A glutamate sat among the leucines and aromatic rings on one face of the target, a charged spot on an otherwise rather greasy stretch of beta strands. The target was an RHS repeat domain-containing protein from Cronobacter, and a 92-residue minibinder lay across those strands with its second and third helices. None of these binders was made or tested; every structure and outcome was computed.

The target sequence: RLTARETAEHRTEYRHSTLSLEIRRASRAEWRQALLEEREPAWDAVLVFTRNAAGELVSEENHGGKFEYEYDALGNLSSTLCPDGRELATLR

The starting binder, and the first lead: DEELAELIEELIEDIREFRRRLEEELEEPSEEEEEEEPYLDIELLDVMEQALENWVKLAELIEGEDVEEYKRYTFEMFEEIFEEMEEDFEED

The two are predicted to dock like this:
């Protein structure tokens, strides 16, 4: 499991929990400045993903919105709630 | 966008190829494989691949500027994350 990765341009942090994964990114300059000031960086990207106990992705989210997914008993994608609020059924 | 949809499918294929190479290099799995996970995050790969695959399954059903913007933003993050993970595994 990754916890952090730094490149010349940015730093990315990965936060794993039981069923979720959070990815946060800031420019390297902002990250270093926040470290010097002993504060939380102003993250320019935050992604959150959640899986169910079967390991199936049930939600993904960024600042622009969120997808939510449902699966049937066979593991086939059966329903999706889109970031704009539309609900799509894929078992038709 | 048709261009984004094409890039999404290419990344899925790249992730699948990367998994295949991993399986070939792990011909004799050992306890040391678990300790080398810091350079390779299987859960992160699973999450990215599942999200991309869901987007492909829903491509004909999902339309809208908000959805495309969401996908562009998240895809850019996935691409950078995957490339960094791939570079670490190749061992420079």
């Amino acid at each position: 499991r990754l916890t952090a990765r730094e490149t010349a341009e940015h730093r990315t942090e990965y936060r794993h929990s039981t069923l979720s994964l959070e990815i946060r990114r800031a420019s390297r300059a902002e990250w270093r400045q926040a470290l010097l000031e002993e504060r939380e960086p102003a993250w320019d990207a935050v992604l959150v993903f959640t899986r169910n106990a079967a390991g199936e992705l049930v939600s993904e989210e960024n600042h622009g919105g969120k997808f939510e997914y449902e699966y049937d008993a066979l593991g086939n994608l059966s329903s999706t709630l889109c970031p704009d609020g539309r609900e799509l059924a894929t078992l038709r | 966008d048709e261009e984004l949809a094409e890039l999404i499918e290419e990344l899925i294929e790249d992730i699948r190829e990367f998994r295949r190479r991993l399986e070939e290099e792990l011909e004799e799995p050992s306890e040391e494989e678990e300790e080398e996970e810091p350079y390779l995050d299987i859960e992160l790969l699973d999450v990215m691949e599942q999200a991309l695959e869901n987007w492909v399954k829903l491509a004909e059903l999902i339309e809208g500027e908000d959805v495309e913007e969401y996908k562009r933003y998240t895809f850019e993050m996935f691409e950078e994350i995957f490339e960094e993970m791939e570079e670490d595994f190749e061992e420079d």

The first candidate combined N54L and I81M. On helix 2, the binder's N54 hydrogen-bonded to target Y71 and touched Y69 and L77; on helix 3, its I81 rested on target Y14 and I23. Swapped into the current lead, the pair did not alter predicted binding. The leucine gave up the hydrogen bond and met target L57 and Y69, while the methionine kept the same partners. Nonpolar contact may have offset the lost bond.

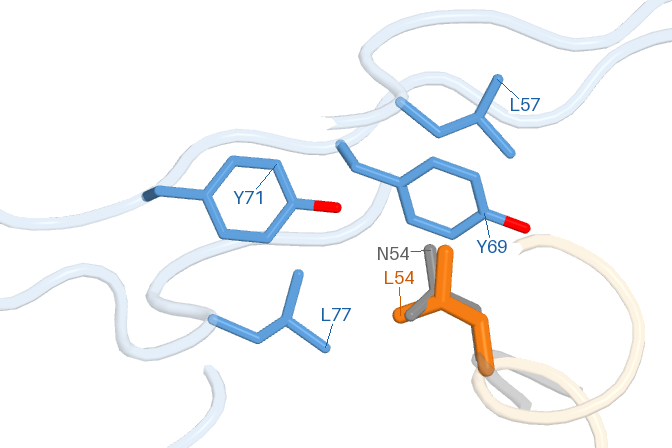
N54L beside target L57, Y69, Y71 and L77, with the old side chain gray, the new one orange and the target's residues blue. Dashes in these pictures mark polar contacts in a single prediction; the text follows the consensus of the predictions, so the two can differ.

Next, I81M was paired with L58F, at a binder leucine lying against target L77 and T80. The computed consequence for complex formation was no difference. The ring reached target F67 and Y69 but left L77, apparently trading one nonpolar contact for another.

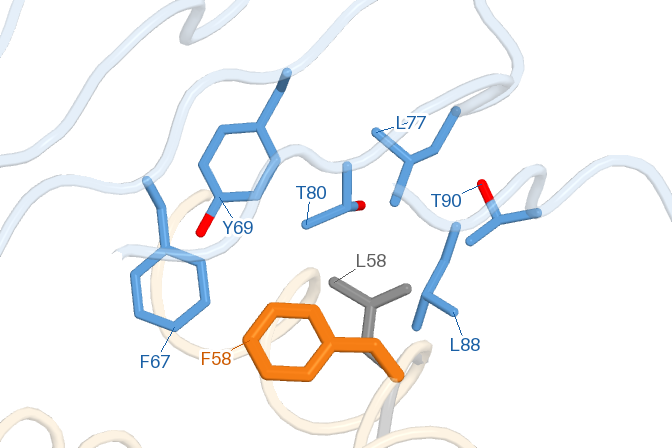
L58F among target F67, Y69, L77 and T80.

I81T and E84Q changed the isoleucine over target Y14 and I23 and a glutamate salt-bridged to target R5. Of the current lead and this variant, neither was the better predicted binder. The threonine hydrogen-bonded to Y14 and the glutamine to R5, so polar bonds perhaps stood in for what was lost.

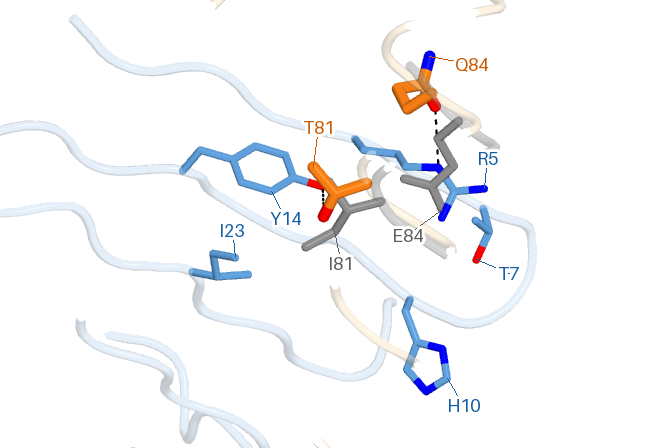
E84Q and I81T near target R5, Y14 and I23.

D46T and M77V replaced an aspartate that only grazed target R51 and a methionine spanning target R25, A45 and L47. The modelled complex held as tightly as the current lead's. The valine reached only L47, suggesting that methionine's length was dispensable.

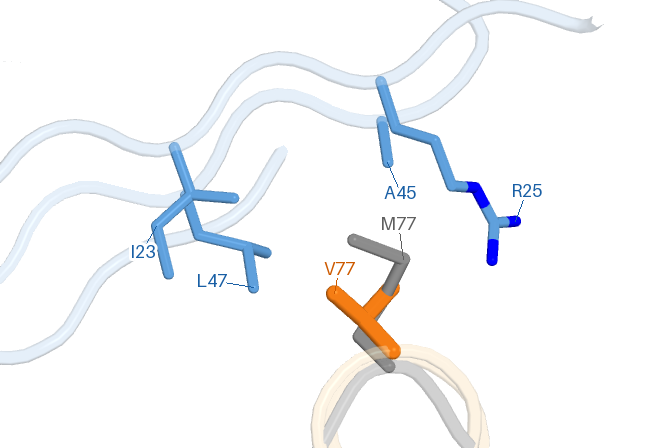
M77V with target R25, A45 and L47.

L40D came with Y73F. Binder L40 hardly reached target R1, while binder Y73 lay on target A45, L47, N62 and H63 and hydrogen-bonded to the backbone of D44. The variant's affinity was estimated to be higher than the current lead's, and both edits were carried forward. The aspartate hydrogen-bonded to the backbone of target R1 and L2, which a leucine side chain cannot do. The phenylalanine lost the hydroxyl's bond but stayed against A45, N62 and H63. The new polar anchor was a plausible source of the gain, though neither edit was tried alone.

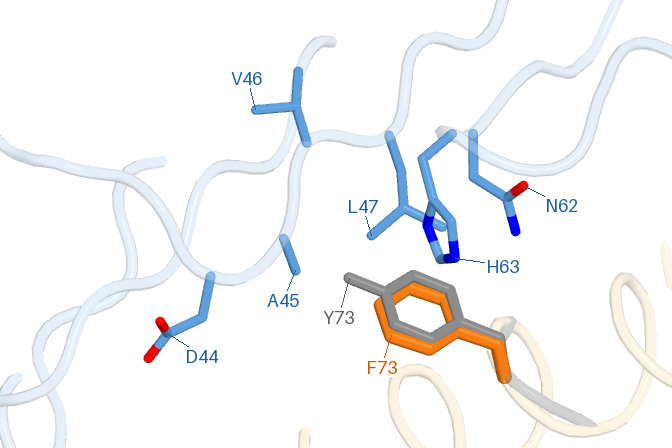
Y73F beside target D44, A45, L47, N62 and H63.

K57L and T74S altered a lysine leaning on target L77 and a threonine hydrogen-bonded to target N62. Following these edits, the target was expected to be bound as well as by the current lead. Both contacts survived, probably because leucine still offered a hydrocarbon surface and serine a hydroxyl.

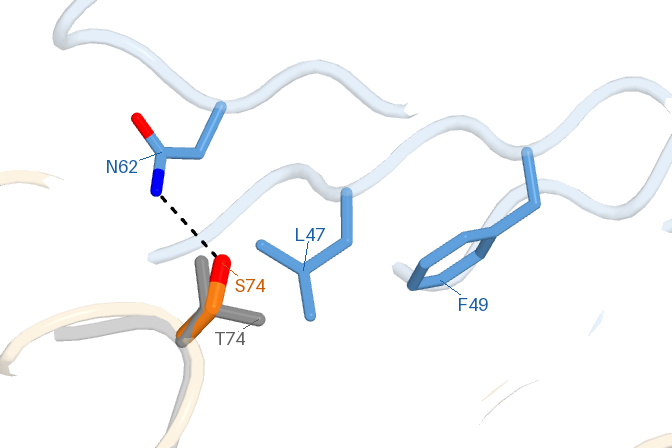
T74S near target L47, F49 and N62.

F78Q and D88S replaced a ring resting on target F49 and an aspartate paired with target R5. Introduced into the current lead, they impaired predicted binding. The glutamine scarcely met F49, and the serine touched R5 without a salt bridge. Either loss could have mattered, but that bridge had also vanished in the I81T and E84Q candidate at no evident cost, which pointed toward the missing ring.

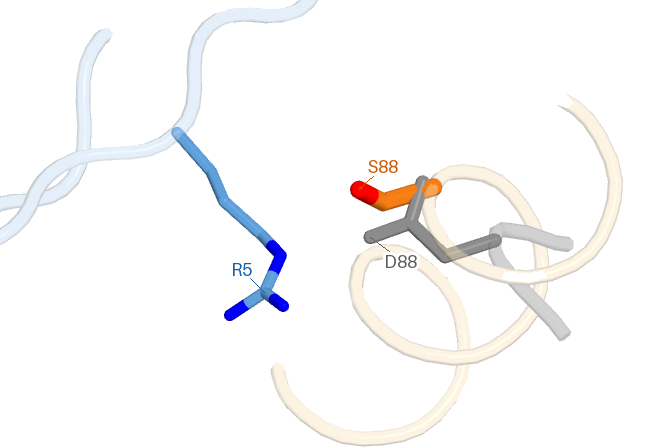
D88S beside target R5.

L44T and V67I changed a leucine then touching target Y14 and a valine touching target P83. Between this variant and the current lead, the better predicted binder was the variant, so both edits were kept. The threonine settled against target L21, and the isoleucine only skimmed the target's F67, C82, P83 and D84. These contacts did not explain the gain.

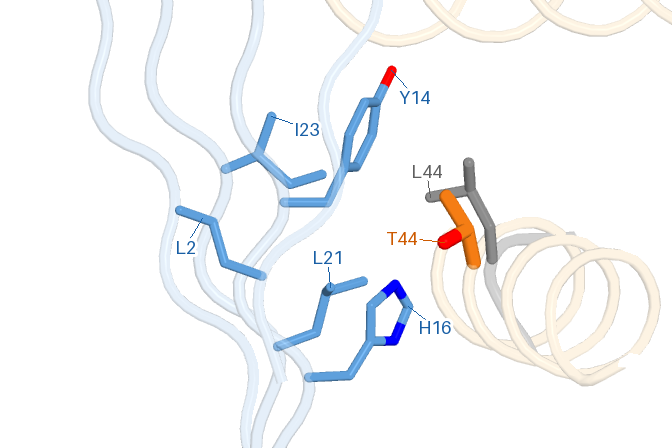
L44T among target Y14, H16, L21 and I23.

N54R and I62V edited the asparagine bonded to target Y71 and a loop isoleucine on target C82 and L88. The resulting complex was computed to be as tight as the current lead's. The arginine preserved the Y71 bond and lay along target Y69 and L77, while the valine kept L88 and exchanged C82 for R86. Each seemed to do much the same job as before.

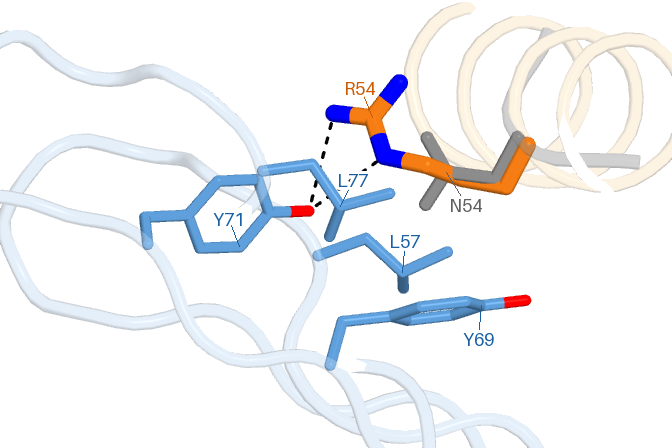
N54R with target Y69, Y71 and L77.

V47I and L58T involved a valine on target L21 and F49 and the leucine on target L77 and T80. Estimated affinity stayed close to that of the current lead. The isoleucine added contact with target R51, while the threonine nearly let go of its neighbors. Either the effects cancelled or both were small.

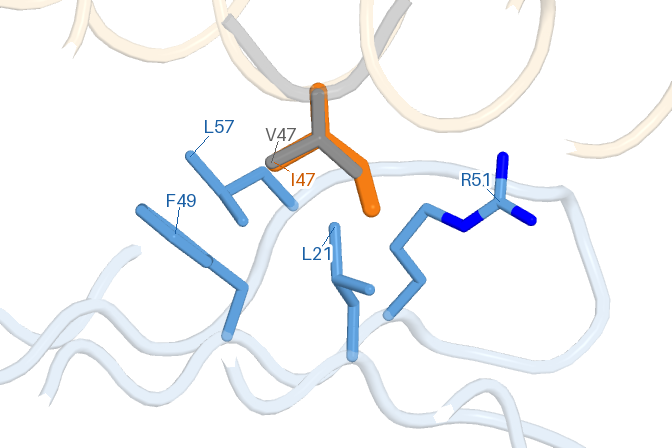
V47I near target L21, F49 and R51.

Q50A arrived with M85W. Binder Q50 hydrogen-bonded to the backbone of target G55 and L57, and binder M85 lay against target R5. After these edits, the target was predicted to be bound worse than by the current lead. The alanine still touched L57 but had no amide to bond with the loop, and the tryptophan remained on R5. Losing the hold on the backbone was the likelier cause, although tryptophan's bulk could not be excluded.

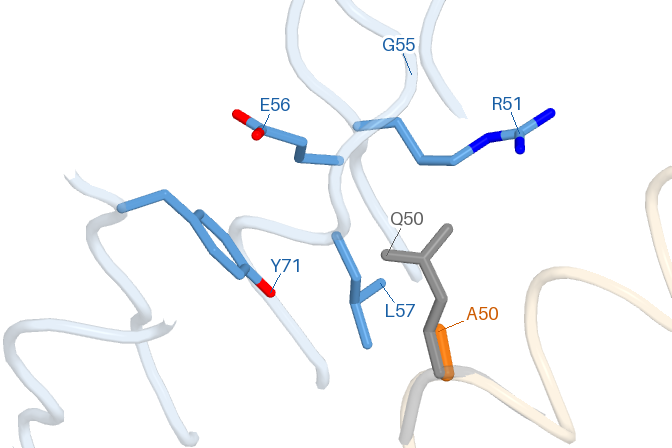
Q50A beside target G55, E56 and L57.

E36K reversed a charge paired with target R1, and K57Q changed the lysine on target L77. Placed in the current lead, they left modelled binding about the same. The new lysine found no steady partner, but the binder's E37 took up a salt bridge to R1, possibly compensating. The glutamine stayed on L77.

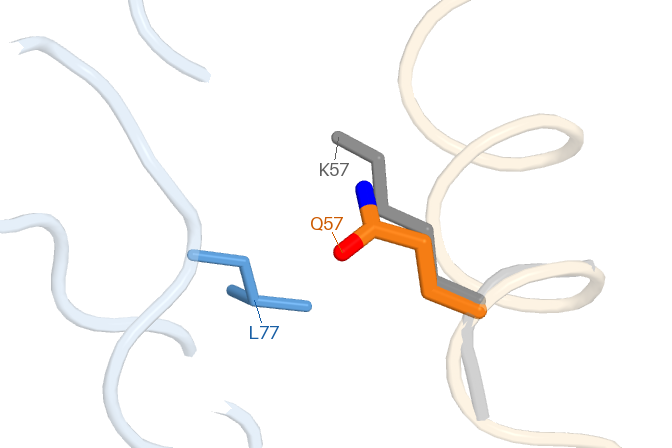
K57Q next to target L77.

L58T returned alongside L61Q, changing the leucine on target L77 and T80 and another at the fringe of target R86, L88 and T90. The predicted effect on complex formation was neither gain nor loss. Both polar replacements made only glancing contact, suggesting that neither leucine bore much load.

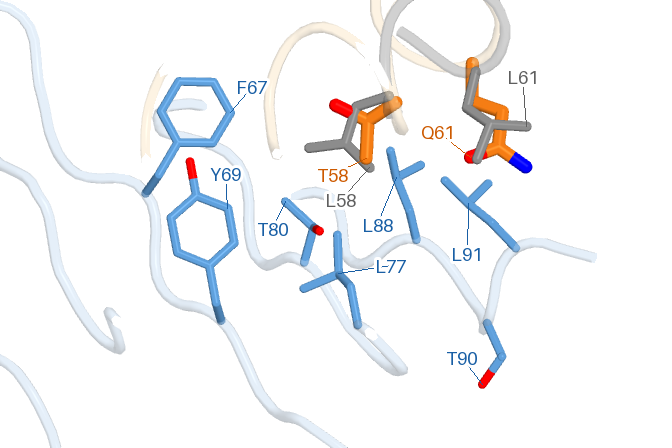
L58T and L61Q near target L77, T80, L88 and T90.

D46N and I67M changed an aspartate by now salt-bridged to target R51 and the isoleucine hovering near target P83. Neither the variant nor the current lead came out as the better modelled binder. The asparagine lost steady contact, while the methionine reached target F67, C82 and P83. Added packing may have balanced the missing charge pair.

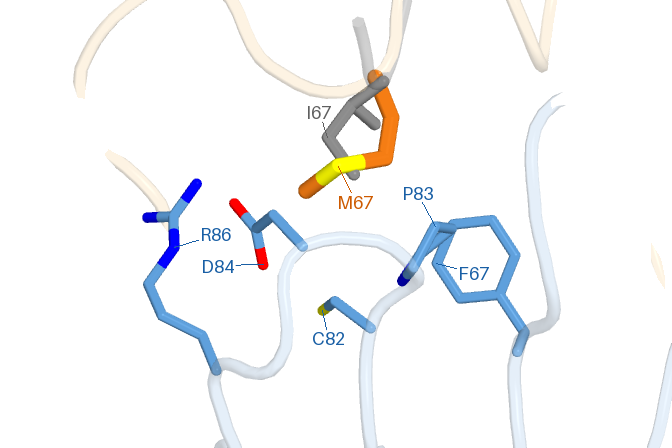
I67M among target F67, C82 and P83.

The same I67M edit was then joined by I81R, at the position over target Y14 and I23. This complex was predicted to hold as tightly as the current lead's. The methionine touched only P83, and the arginine kept Y14 while coming close to the like-charged target R5. Its long, flexible stem may have made that tolerable.

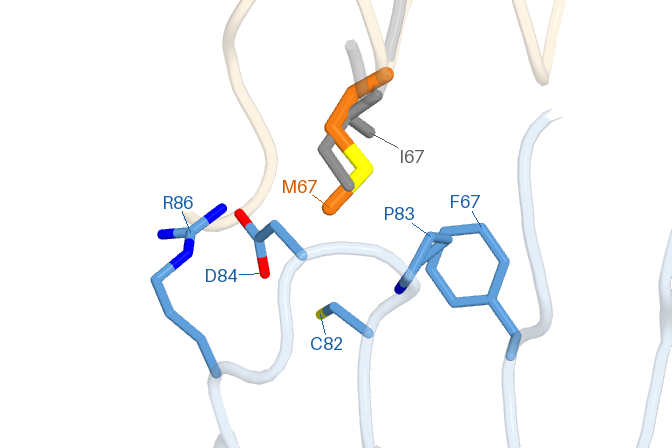
I67M with target F67, C82, P83 and D84.

F73S and F78W changed the binder's ring on target A45, L47, N62 and H63 and its ring on target F49. Affinity was estimated to be far lower than the current lead's. The serine barely reached H63, whereas the tryptophan still met F49. Uncovering the broad patch beneath binder F73 probably hurt, but the larger ring at 78 may also have fitted poorly.

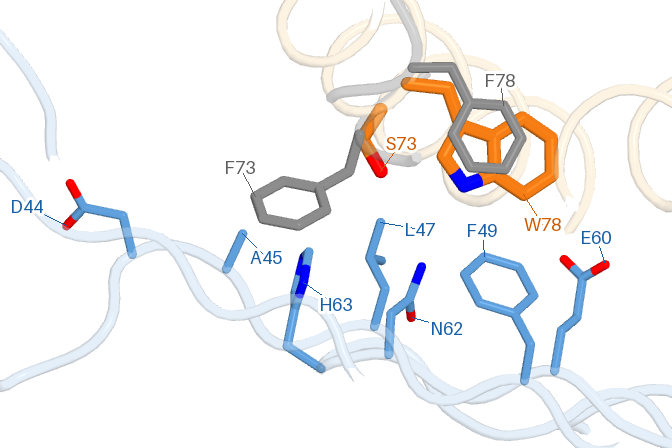
F73S and F78W beside target A45, L47, F49, N62 and H63.

N54M and E80N replaced the asparagine bonded to target Y71 and a glutamate paired with target R25. With these in place, the target was expected to be bound as well as by the current lead. The methionine lay against target Y69 and Y71, and the new asparagine hardly touched R25. Neither original polar link appeared essential.

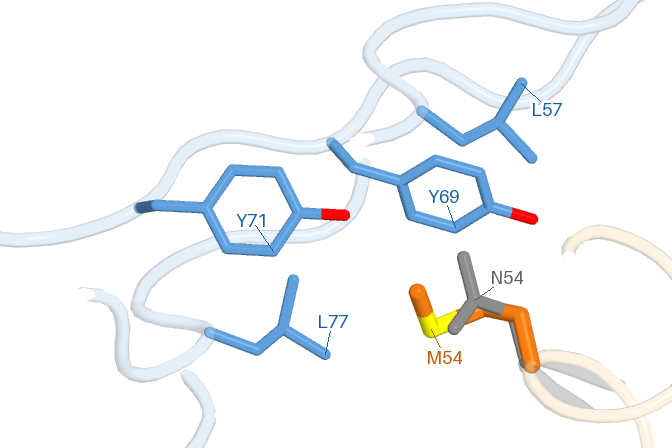
N54M near target Y69, Y71 and L77.

Y70L was combined with F73S. Binder Y70 hydrogen-bonded to target E60, the glutamate amid the greasy strands, and to the backbone from E60 to N62, while touching G65, F67 and P83. Binder F73 covered the adjoining patch. Swapped into the current lead, the edits weakened predicted binding. The leucine touched only target G64 and the serine had no lasting contact, so the loss plausibly came from stripping both rings away. The drop was smaller than with F73S and F78W, hinting that the tryptophan had carried a cost there.

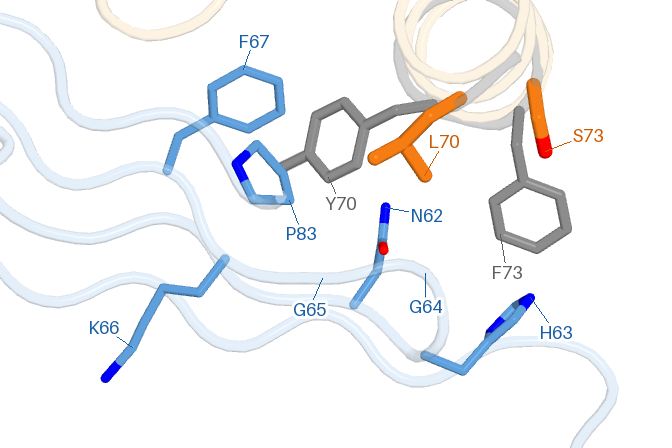
Y70L and F73S with target N62, H63, G64, G65, F67 and P83.

E43T and I62V changed a glutamate that hydrogen-bonded to target H16 and paired with R51, and the loop isoleucine on target C82 and L88. For complex formation, the computed result was no real change. The threonine kept only packing against H16, and the valine retained both partners, suggesting that the glutamate's polar links were expendable.

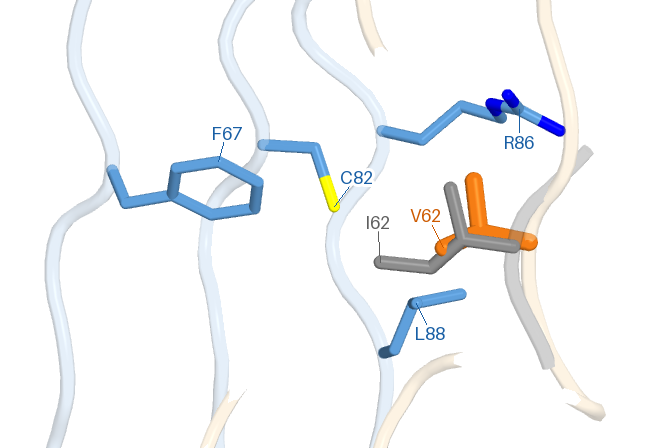
I62V beside target C82, R86 and L88.

The best design overall carried L40D, L44T, V67I and Y73F. It was predicted to bind better than the start, with a confidently modelled interface.

Its sequence: DEELAELIEELIEDIREFRRRLEEELEEPSEEEEEEEPYDDIETLDVMEQALENWVKLAELIEGEDIEEYKRFTFEMFEEIFEEMEEDFEED

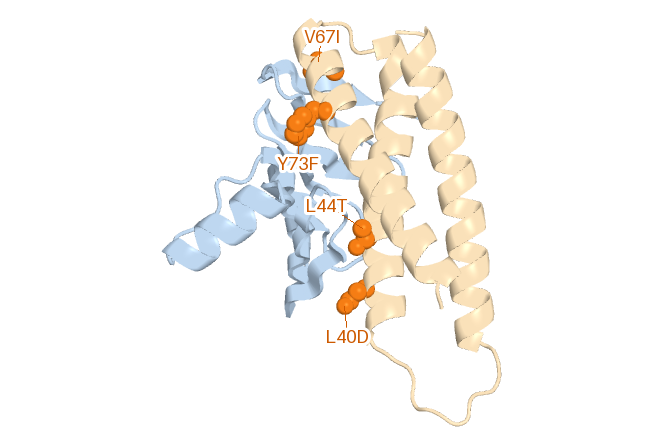
The whole final complex, with the target pale blue, the binder pale orange and the side chains changed by L40D, L44T, V67I and Y73F as orange spheres.

For this target, the predictions favored aromatic rings along the binder's helix 3: a tyrosine at 70 to bond with target E60 and the nearby backbone, a phenylalanine at 73 over target A45, L47, N62 and H63, and another at 78 against target F49. On helix 2, they favored a glutamine at 50 to hold the backbone of the target's G55 loop, and an aspartate at 40, which ended up salt-bridged to target R1. Binder T44 and I67 were favored together, for no clear structural reason. Because edits came in pairs, each of these assignments remained an inference.

Binder positions 54, 57, 58, 62 and 81 accepted other side chains, and individual salt bridges from 36, 43, 46 and 80 could go with little predicted effect. The changes to avoid were those found in the candidates with weaker predicted binding: replacing the rings at 70, 73 or 78 with smaller or polar side chains, removing the amide at 50, and possibly crowding position 78 with tryptophan.